How does a small protein grip a surface where greasy rings and charged groups sit side by side? The site on MORN repeat-containing protein 5 from Emiliania huxleyi mixes tryptophans, a phenylalanine and a histidine with arginines on its strands and aspartates in its loops. A binder has to cover the rings while compensating any polar group it takes away from water.

The target sequence is: GERNEAGEAEGRGVCRYPDGAVYDGEWKADKKEGRGVYRFADGVVDSCFYKQSAPVGEGVRWLADGQRAWRLRNWHRVEEISLEEARQTAERLGLPLPSPLPGA

The binder is a nanobody (VHH), and it starts as: EVQLVESGGGLVQAGGSLRLSCAASGFTSGIYVDYWYRQAPGKQRVVVASINRDGSTYYSNSVKGRFTISRDNAKNTVYLQMNSLKPEDTAVYYCAREALLGGRLRDHWGQGTQVTVSS

In silico complex, binder last:
């Protein structure tokens, strides 16, 4: 990924964690910042905004079964929504859609 | 393994108050969020309120300002204080914990407690 003058992650990049999770998104000074996709080890996927590595604001979670999704706010599950509503919500918010989606 | 037990439900007149409790047995390491859900007759189960491990809270619009979620860490118990109750709040209330365990999200559910609000 891209790096700043201090050698820290900056811009777009991928981080693969020891527990099997993967973050693919924006960075500032080694912290998740901006838009990103977080894929959990069991195949659940979040697309949301980050500030200082904390998920903030609205987001979308696709469950590992490929059949259900949730609207998120500050990482809290707010409302179960259809896959079509999940896609539309991510598009409205300008959030990346995961590729592939769970279950695909 | 965590087990969740709800209590405090009952029959109450509109305008009244109830306090629900969700006692957790067992220890959850790492990240989790505790939720109160409710399911009205003929309706799907929906989120009412939630509280994460660091104390951040969320409320649905239908209960904001009337319900308060809180946690007593020493008793490993989550509460839902329900004030200004309306007949529309009639439902079975469930507590749940969503925990990140070994890179996986796991849901644990209680058995539910009935709240009935009469007009």
């Amino acid at each position: 990924g891209e790096r700043n003058e201090a050698g820290e992650a900056e811009g777009r990049g991928v981080c693969r964690y020891p527990d099997g999770a993967v973050y693919d998104g924006e960075w500032k000074a080694d912290k998740k910042e901006g838009r990103g996709v977080y894929r959990f080890a069991d195949g659940v996927v979040d697309s949301c905004f980050y500030k200082q590595s904390a998920p903030v604001g609205e987001g979308v979670r696709w469950l590992a079964d490929g059949q259900r999704a949730w609207r998120l706010r500050n990482w809290h599950r707010v409302e179960e929504i259809s896959l079509e509503e999940a896609r539309q919500t991510a598009e409205r918010l300008g959030l990346p859609l995961p590729s592939p989606l769970p279950g695909a | 393994e965590v087990q969740l037990v709800e209590s405090g439900g009952g029959l109450v007149q509109a305008g009244g108050s109830l306090r629900l409790s969700c006692a957790a047995s067992g220890f959850t390491s790492g990240i989790y969020v505790d939720y109160w859900y409710r399911q009205a007759p003929g309706k799907q189960r929906v989120v009412v309120a939630s509280i994460n491990r660091d104390g951040s809270t969320y409320y649905s619009n239908s209960v904001k300002g009337r319900f308060t979620i809180s946690r007593d860490n020493a008793k490993n118990t989550v509460y839902l204080q329900m004030n200004s109750l309306k007949p529309e709040d009639t439902a079975v209330y469930y507590c749940a914990r969503e925990a990140l365990l070994g890179g996986r999200l796991r849901d644990h559910w209680g058995q539910g407690t009935q709240v009935t609000v009469s007009s």

All structures and effects on binding described here are inferred by computation, and none is measured. Residues are numbered sequentially along each chain, not by an antibody scheme. Each variant makes one mutation in the incumbent, meaning the best nanobody so far, and is compared with it.

What does G30→R do in CDR1, the nanobody's first binding loop?

G30 has no lasting contact with the target. The mutation is predicted to strengthen binding, and this variant becomes the incumbent. R30 finds no steady partner either, although the binder's S56 gains a hydrogen bond to target H76. The contacts at position 30 do not explain the gain; replacing a flexible glycine may steady the loop.

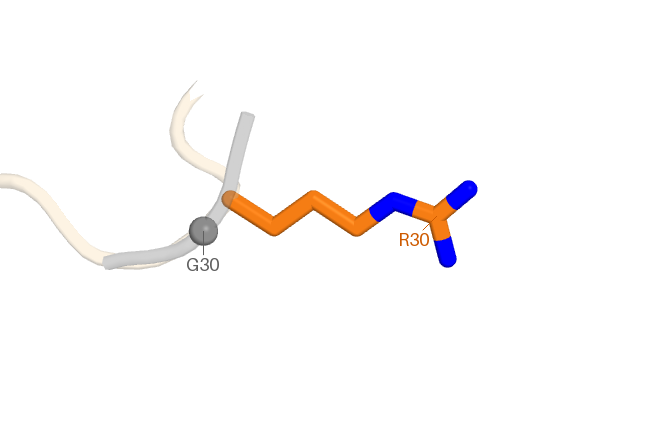
G30→R, with no target residue near enough to draw; close-ups show the old side chain in gray, the new one in orange and target residues in blue. These views use one predicted model apiece and draw its polar contacts as dashes; some don't hold up in repeat predictions, and the text doesn't count them.

How does Y58→T fare in CDR2?

The tyrosine rests against target H76 and V78. Predicted affinity rises, and T58 is carried forward. The threonine touches the same residues, while the binder's V33 gains contact with H76 and the S56 hydrogen bond disappears. A compact, branched side chain may cover this patch adequately while letting its neighbours settle around the histidine.

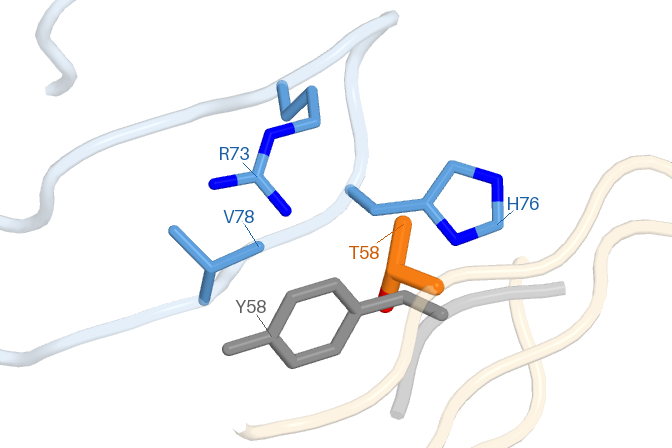
Y58→T beside target R73, H76 and V78.

What follows from G102→R in CDR3?

G102 only grazes target D19 and A41. Predicted affinity is about the same, so the incumbent keeps its glycine. The arginine also just brushes those residues. It could in principle pair with the aspartate, but no salt bridge appears, which suggests that a nearby opposite charge is not enough here.

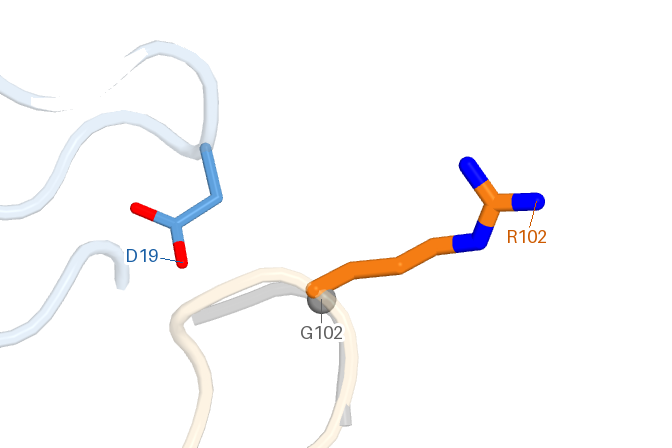
G102→R with target D19.

And G103→I, one position along?

The backbone of G103 forms a hydrogen bond with the backbone of target A41. Isoleucine is predicted to weaken binding greatly and is not kept. The variant cannot be placed reliably on the target, so its contacts are unknown. A bond between backbones brings the chains close, probably leaving little room for a side chain.

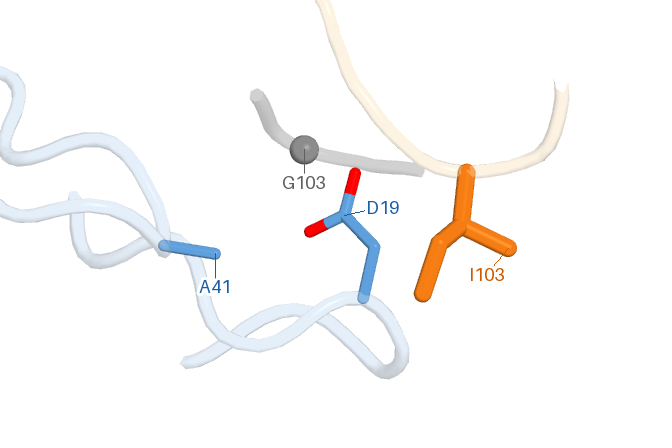
G103→I laid onto the incumbent's pose, with target D19 and A41.

What happens with N52→Y in CDR2?

N52 sits at the fringe of the interface, in slight contact with target H76. Predicted affinity falls steeply, and the asparagine stays. No dependable bound structure emerges. The tyrosine ring may crowd the region around the histidine, or the loop may need asparagine to hold its shape.

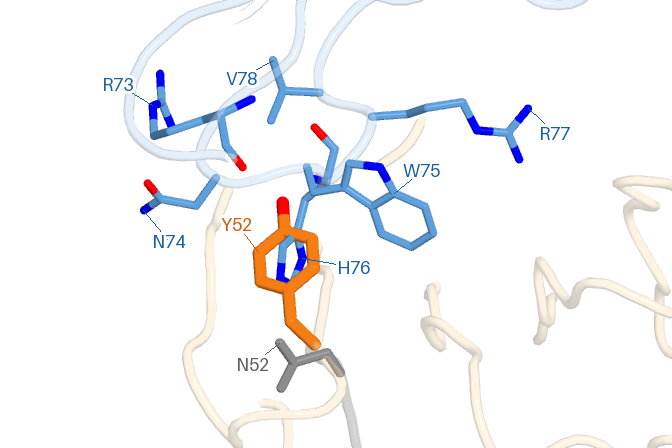
N52→Y overlaid on the incumbent's pose, near target residues R73 through V78.

How does the interface respond to E98→L in CDR3?

E98 forms salt bridges with target R61 and R77 and also lies against R77. The mutation is expected to hurt badly and is set aside. The modelling gives no trustworthy arrangement for the complex. Leucine cannot form salt bridges, so the likely cost is the loss of a well-placed negative charge between the arginines.

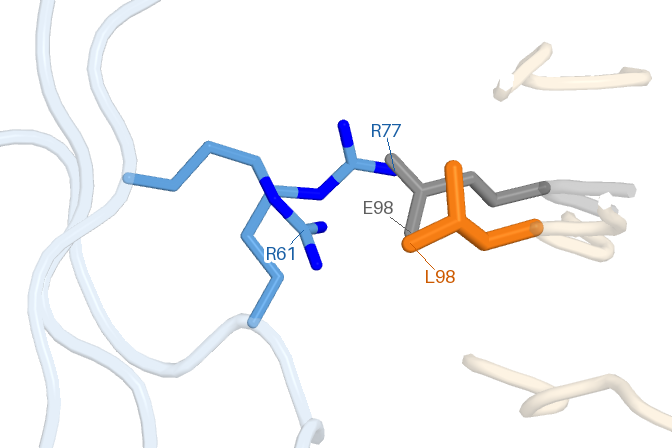
E98→L with target R61 and R77.

What about S50→H in CDR2?

In the incumbent, S50 nestles against target H76 and forms a hydrogen bond with it. Histidine is predicted to weaken binding severely, so serine remains. How this variant would sit on the target is uncertain. Histidine can make hydrogen bonds too, but its ring probably needs more space than this close approach allows.

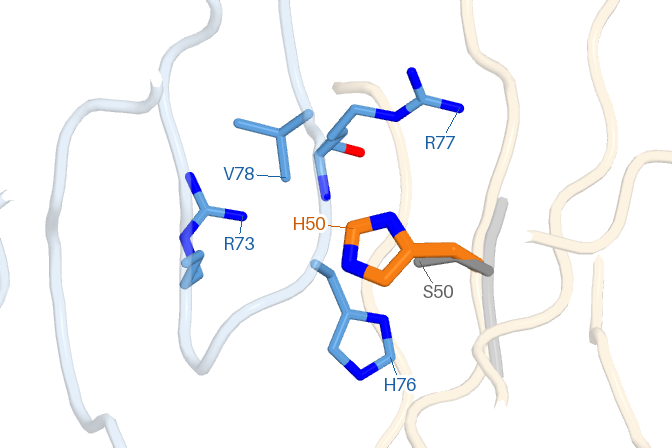
S50→H laid onto the incumbent's pose, with target R73, H76, R77 and V78.

What does adding a methyl group through G103→A do?

The glycine's contact is its backbone hydrogen bond to target A41. Predicted affinity falls sharply, and the incumbent stands. Yet A103 keeps that bond and adds packing against target D19 and A41, so the contacts alone do not explain the loss. The fit may be strained, or the loop may need backbone angles that only glycine adopts easily.

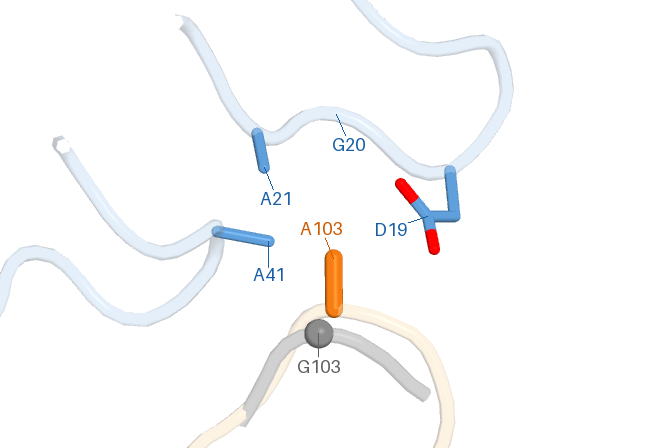
G103→A among target D19, G20, A21 and A41.

How does G103→L compare?

Leucine, which branches farther from the backbone than isoleucine, replaces the glycine bonded to target A41. It too is expected to hurt greatly and is dropped. No clear binding geometry is found. With alanine, isoleucine and leucine all faring poorly, the simplest inference is that this position favors having no side chain.

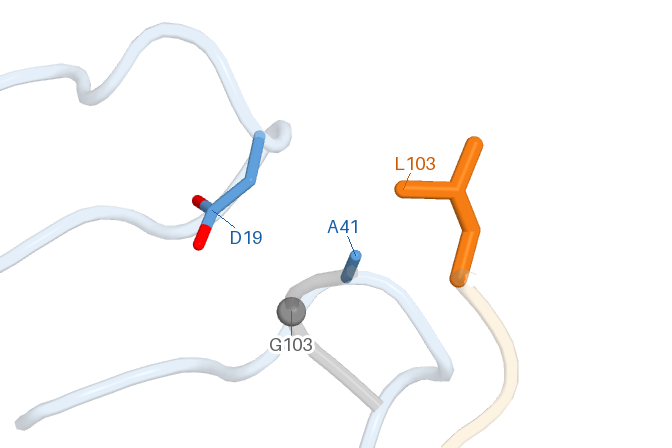
G103→L superimposed on the incumbent's pose, beside target D19 and A41.

What comes of Y35→D in CDR1?

Y35 lies along target R77 and makes a hydrogen bond to its backbone. The mutation is predicted to weaken binding markedly, so tyrosine is retained. The variant's contacts cannot be read with confidence. Aspartate complements arginine in charge, but it is probably too short to reach the same backbone group, and it offers no broad ring for packing.

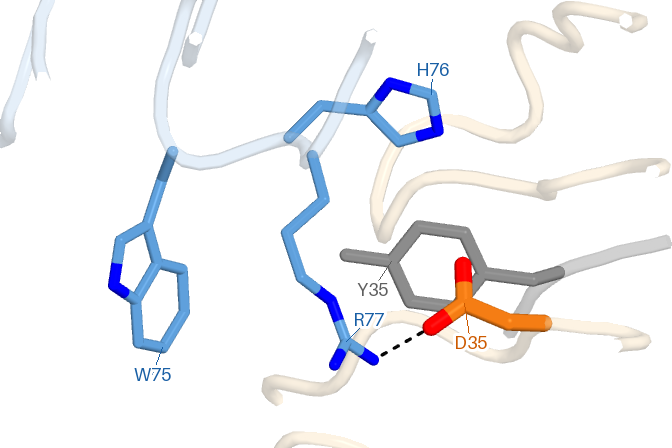
Y35→D with target W75, H76 and R77.

What is the effect of R104→Y in CDR3?

The binder's R104 leans on target D42. Predicted affinity falls a long way, and the variant is not adopted. It has no well-defined position on the target. Although the incumbent shows packing here and no salt bridge, a positive charge beside the acidic loop may supply an attraction that tyrosine lacks.

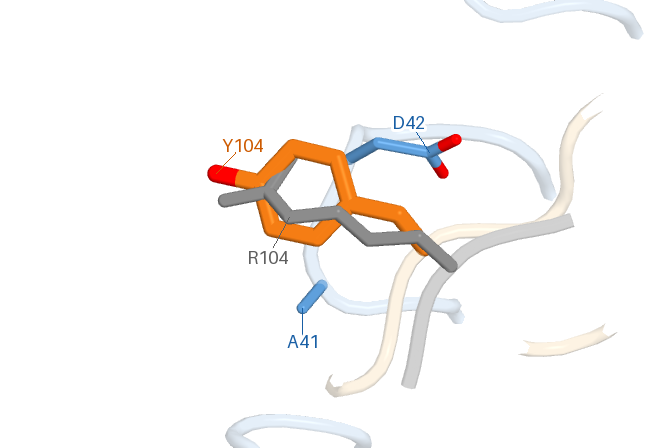
R104→Y next to target A41 and D42.

And with a small polar side chain there, R104→N?

This also replaces the arginine that rests on target D42. It is expected to hurt substantially, and R104 stays. N104 still touches D42 and even forms a hydrogen bond to its backbone. That bond apparently cannot make up for losing the charge or reach of arginine.

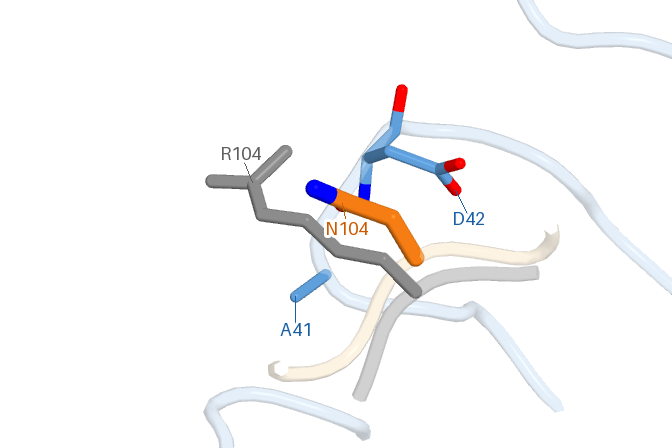
R104→N with target A41 and D42.

How does S50→N play out?

The serine touches target H76 and shares a hydrogen bond with it. Predicted affinity falls heavily, leaving the incumbent in place. The model offers no reliable complex to inspect. Asparagine and histidine are both polar and both larger than serine, so size and hydrogen-bond geometry seem to matter more than polarity alone.

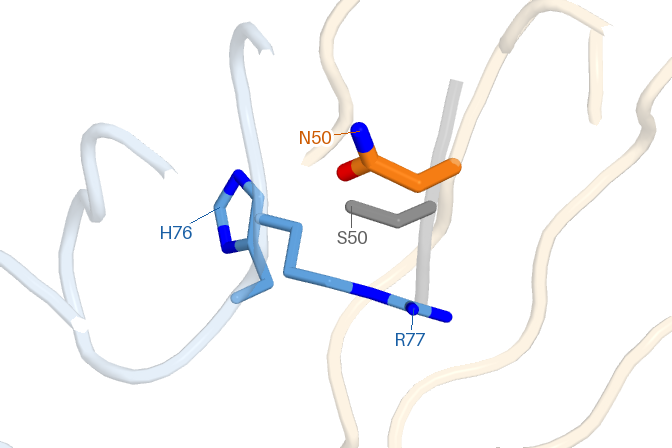
S50→N beside target H76 and R77.

What does Y35→Q change?

A neutral amide replaces the tyrosine that flanks target R77 and bonds to its backbone. The mutation is predicted to weaken binding greatly and is discarded. The bound arrangement is unresolved. Glutamine is longer than aspartate and still does not substitute, suggesting that the position needs tyrosine's combination of a flat ring and a far-reaching hydroxyl.

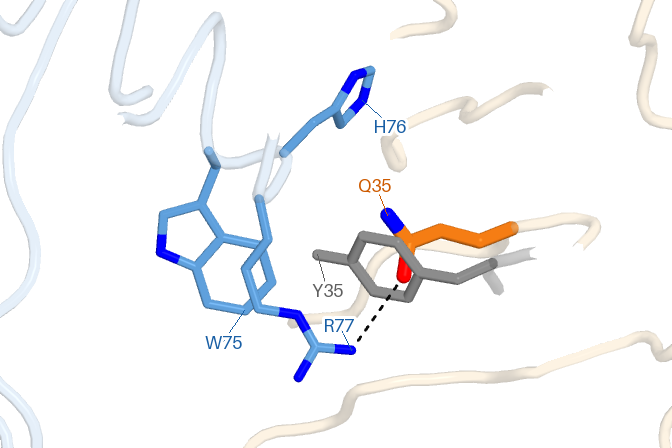
Y35→Q near target W75, H76 and R77.

What happens when E98→D swaps one acid for another?

E98 bridges target R61 and R77, and aspartate carries the same charge on a chain one carbon shorter. Predicted affinity falls steeply, so glutamate is kept. No convincing placement is obtained. Taken with the leucine variant, this suggests that the charge must both be present and extend far enough to meet the arginines.

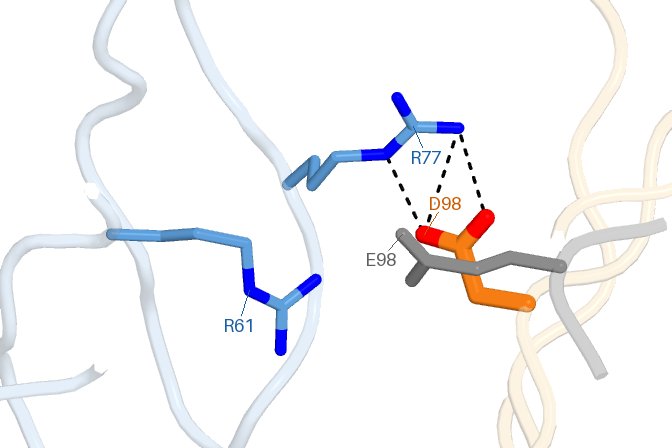
E98→D beside target R61 and R77.

How does I51→L, an exchange of isomers in CDR2, turn out?

I51 makes only glancing contact with target H76. Leucine is expected to hurt severely and is not carried forward. The variant lacks a dependable bound model, and so faint a contact does not explain the loss. This position usually faces into a nanobody's fold, so a change in shape could shift neighbours such as S50.

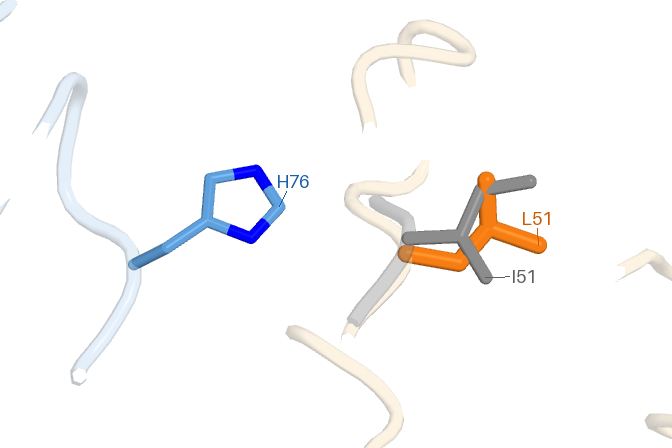
I51→L with target H76.

Where does R104→F lead?

A nonpolar ring replaces the arginine lying against target D42. This is predicted to weaken binding sharply, and the incumbent is unchanged. F104 does settle against target A41 and D42, so contact is not lacking. Tyrosine, asparagine and phenylalanine all remove the positive charge, making that a plausible common cause.

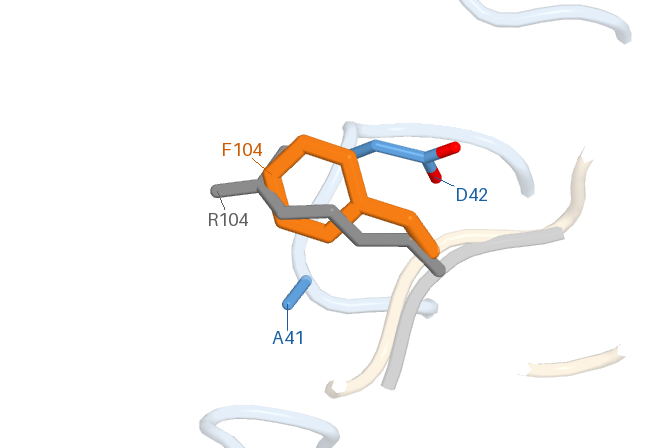
R104→F alongside target A41 and D42.

What results from A99→E in CDR3?

A99 has no persistent partner on the target. Predicted affinity rises, and this variant becomes the incumbent, with E99 joining R30 and T58. The glutamate makes no steady contact either, so direct interactions do not account for the gain. It might favor a useful loop shape or add longer-range attraction to the target's arginines.

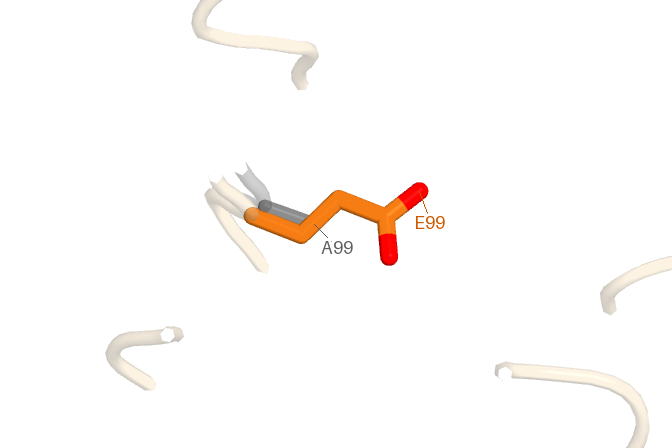
A99→E, with no target residue close enough to be shown.

What does lengthening a CDR3 acid with D107→E do?

D107 forms a salt bridge with target R77. Predicted binding is essentially unchanged, and the aspartate stays. E107 preserves the bridge, while the binder's Y37 loses its hydrogen bond to R77 and E98 no longer packs against that arginine. Position 107 seems to accept either length of acid, with some adjustment nearby.

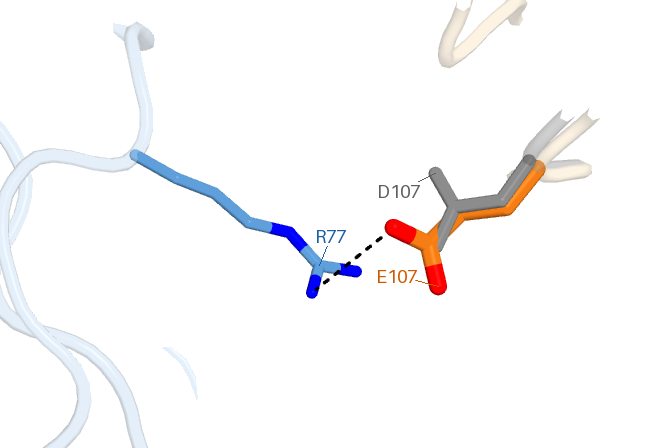
D107→E with target R77.

Which design ranks best overall?

It is the one combining G30→R, Y58→T and A99→E. It is predicted to bind far better than the start, and its interface is modelled with confidence.

Its sequence is: EVQLVESGGGLVQAGGSLRLSCAASGFTSRIYVDYWYRQAPGKQRVVVASINRDGSTTYSNSVKGRFTISRDNAKNTVYLQMNSLKPEDTAVYYCAREELLGGRLRDHWGQGTQVTVSS

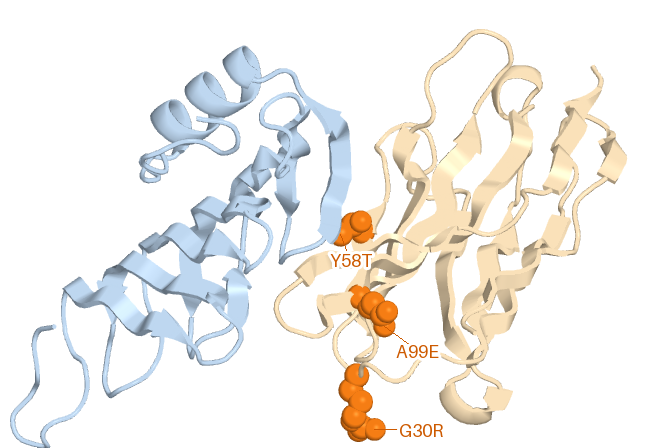
The whole final complex, with the target in pale blue, the binder in pale orange and the side chains that differ from the start as orange spheres.

What does this target want from a binder?

The predictions favor well-placed acids facing target R61 and R77. The binder's position 98 needs the reach of glutamate to bridge both, whereas either acid serves at 107. Tyrosine is favored at 35, lying along target R77 and bonding to its backbone, and the framework's Y37 adds a hydrogen bond to the same arginine.

The target's rings are covered by largely nonpolar side chains. Binder I31, V33 and L105 meet target W75, binder L100 and L105 meet target F40, and binder Y37 and V47 meet target W70, though no variant tests these positions. Around target H76, the predictions favor small hydroxyl-bearing residues, serine at 50 and threonine at 58, with the binder's I51 and N52 left in place. At the target's A41 and D42 loop, they favor glycine at 103 for the close meeting of backbones, followed by arginine at 104. The binder's R30 and E99 are also expected to help, by routes the contacts do not reveal.

The changes to avoid, on these predictions, are adding a side chain at 103, enlarging 50 or 52, reshaping 51, shortening or neutralizing the acid at 98, and giving up the tyrosine at 35 or the arginine at 104. Even a substitute that is chemically similar, or that adds contacts, can lower predicted affinity sharply.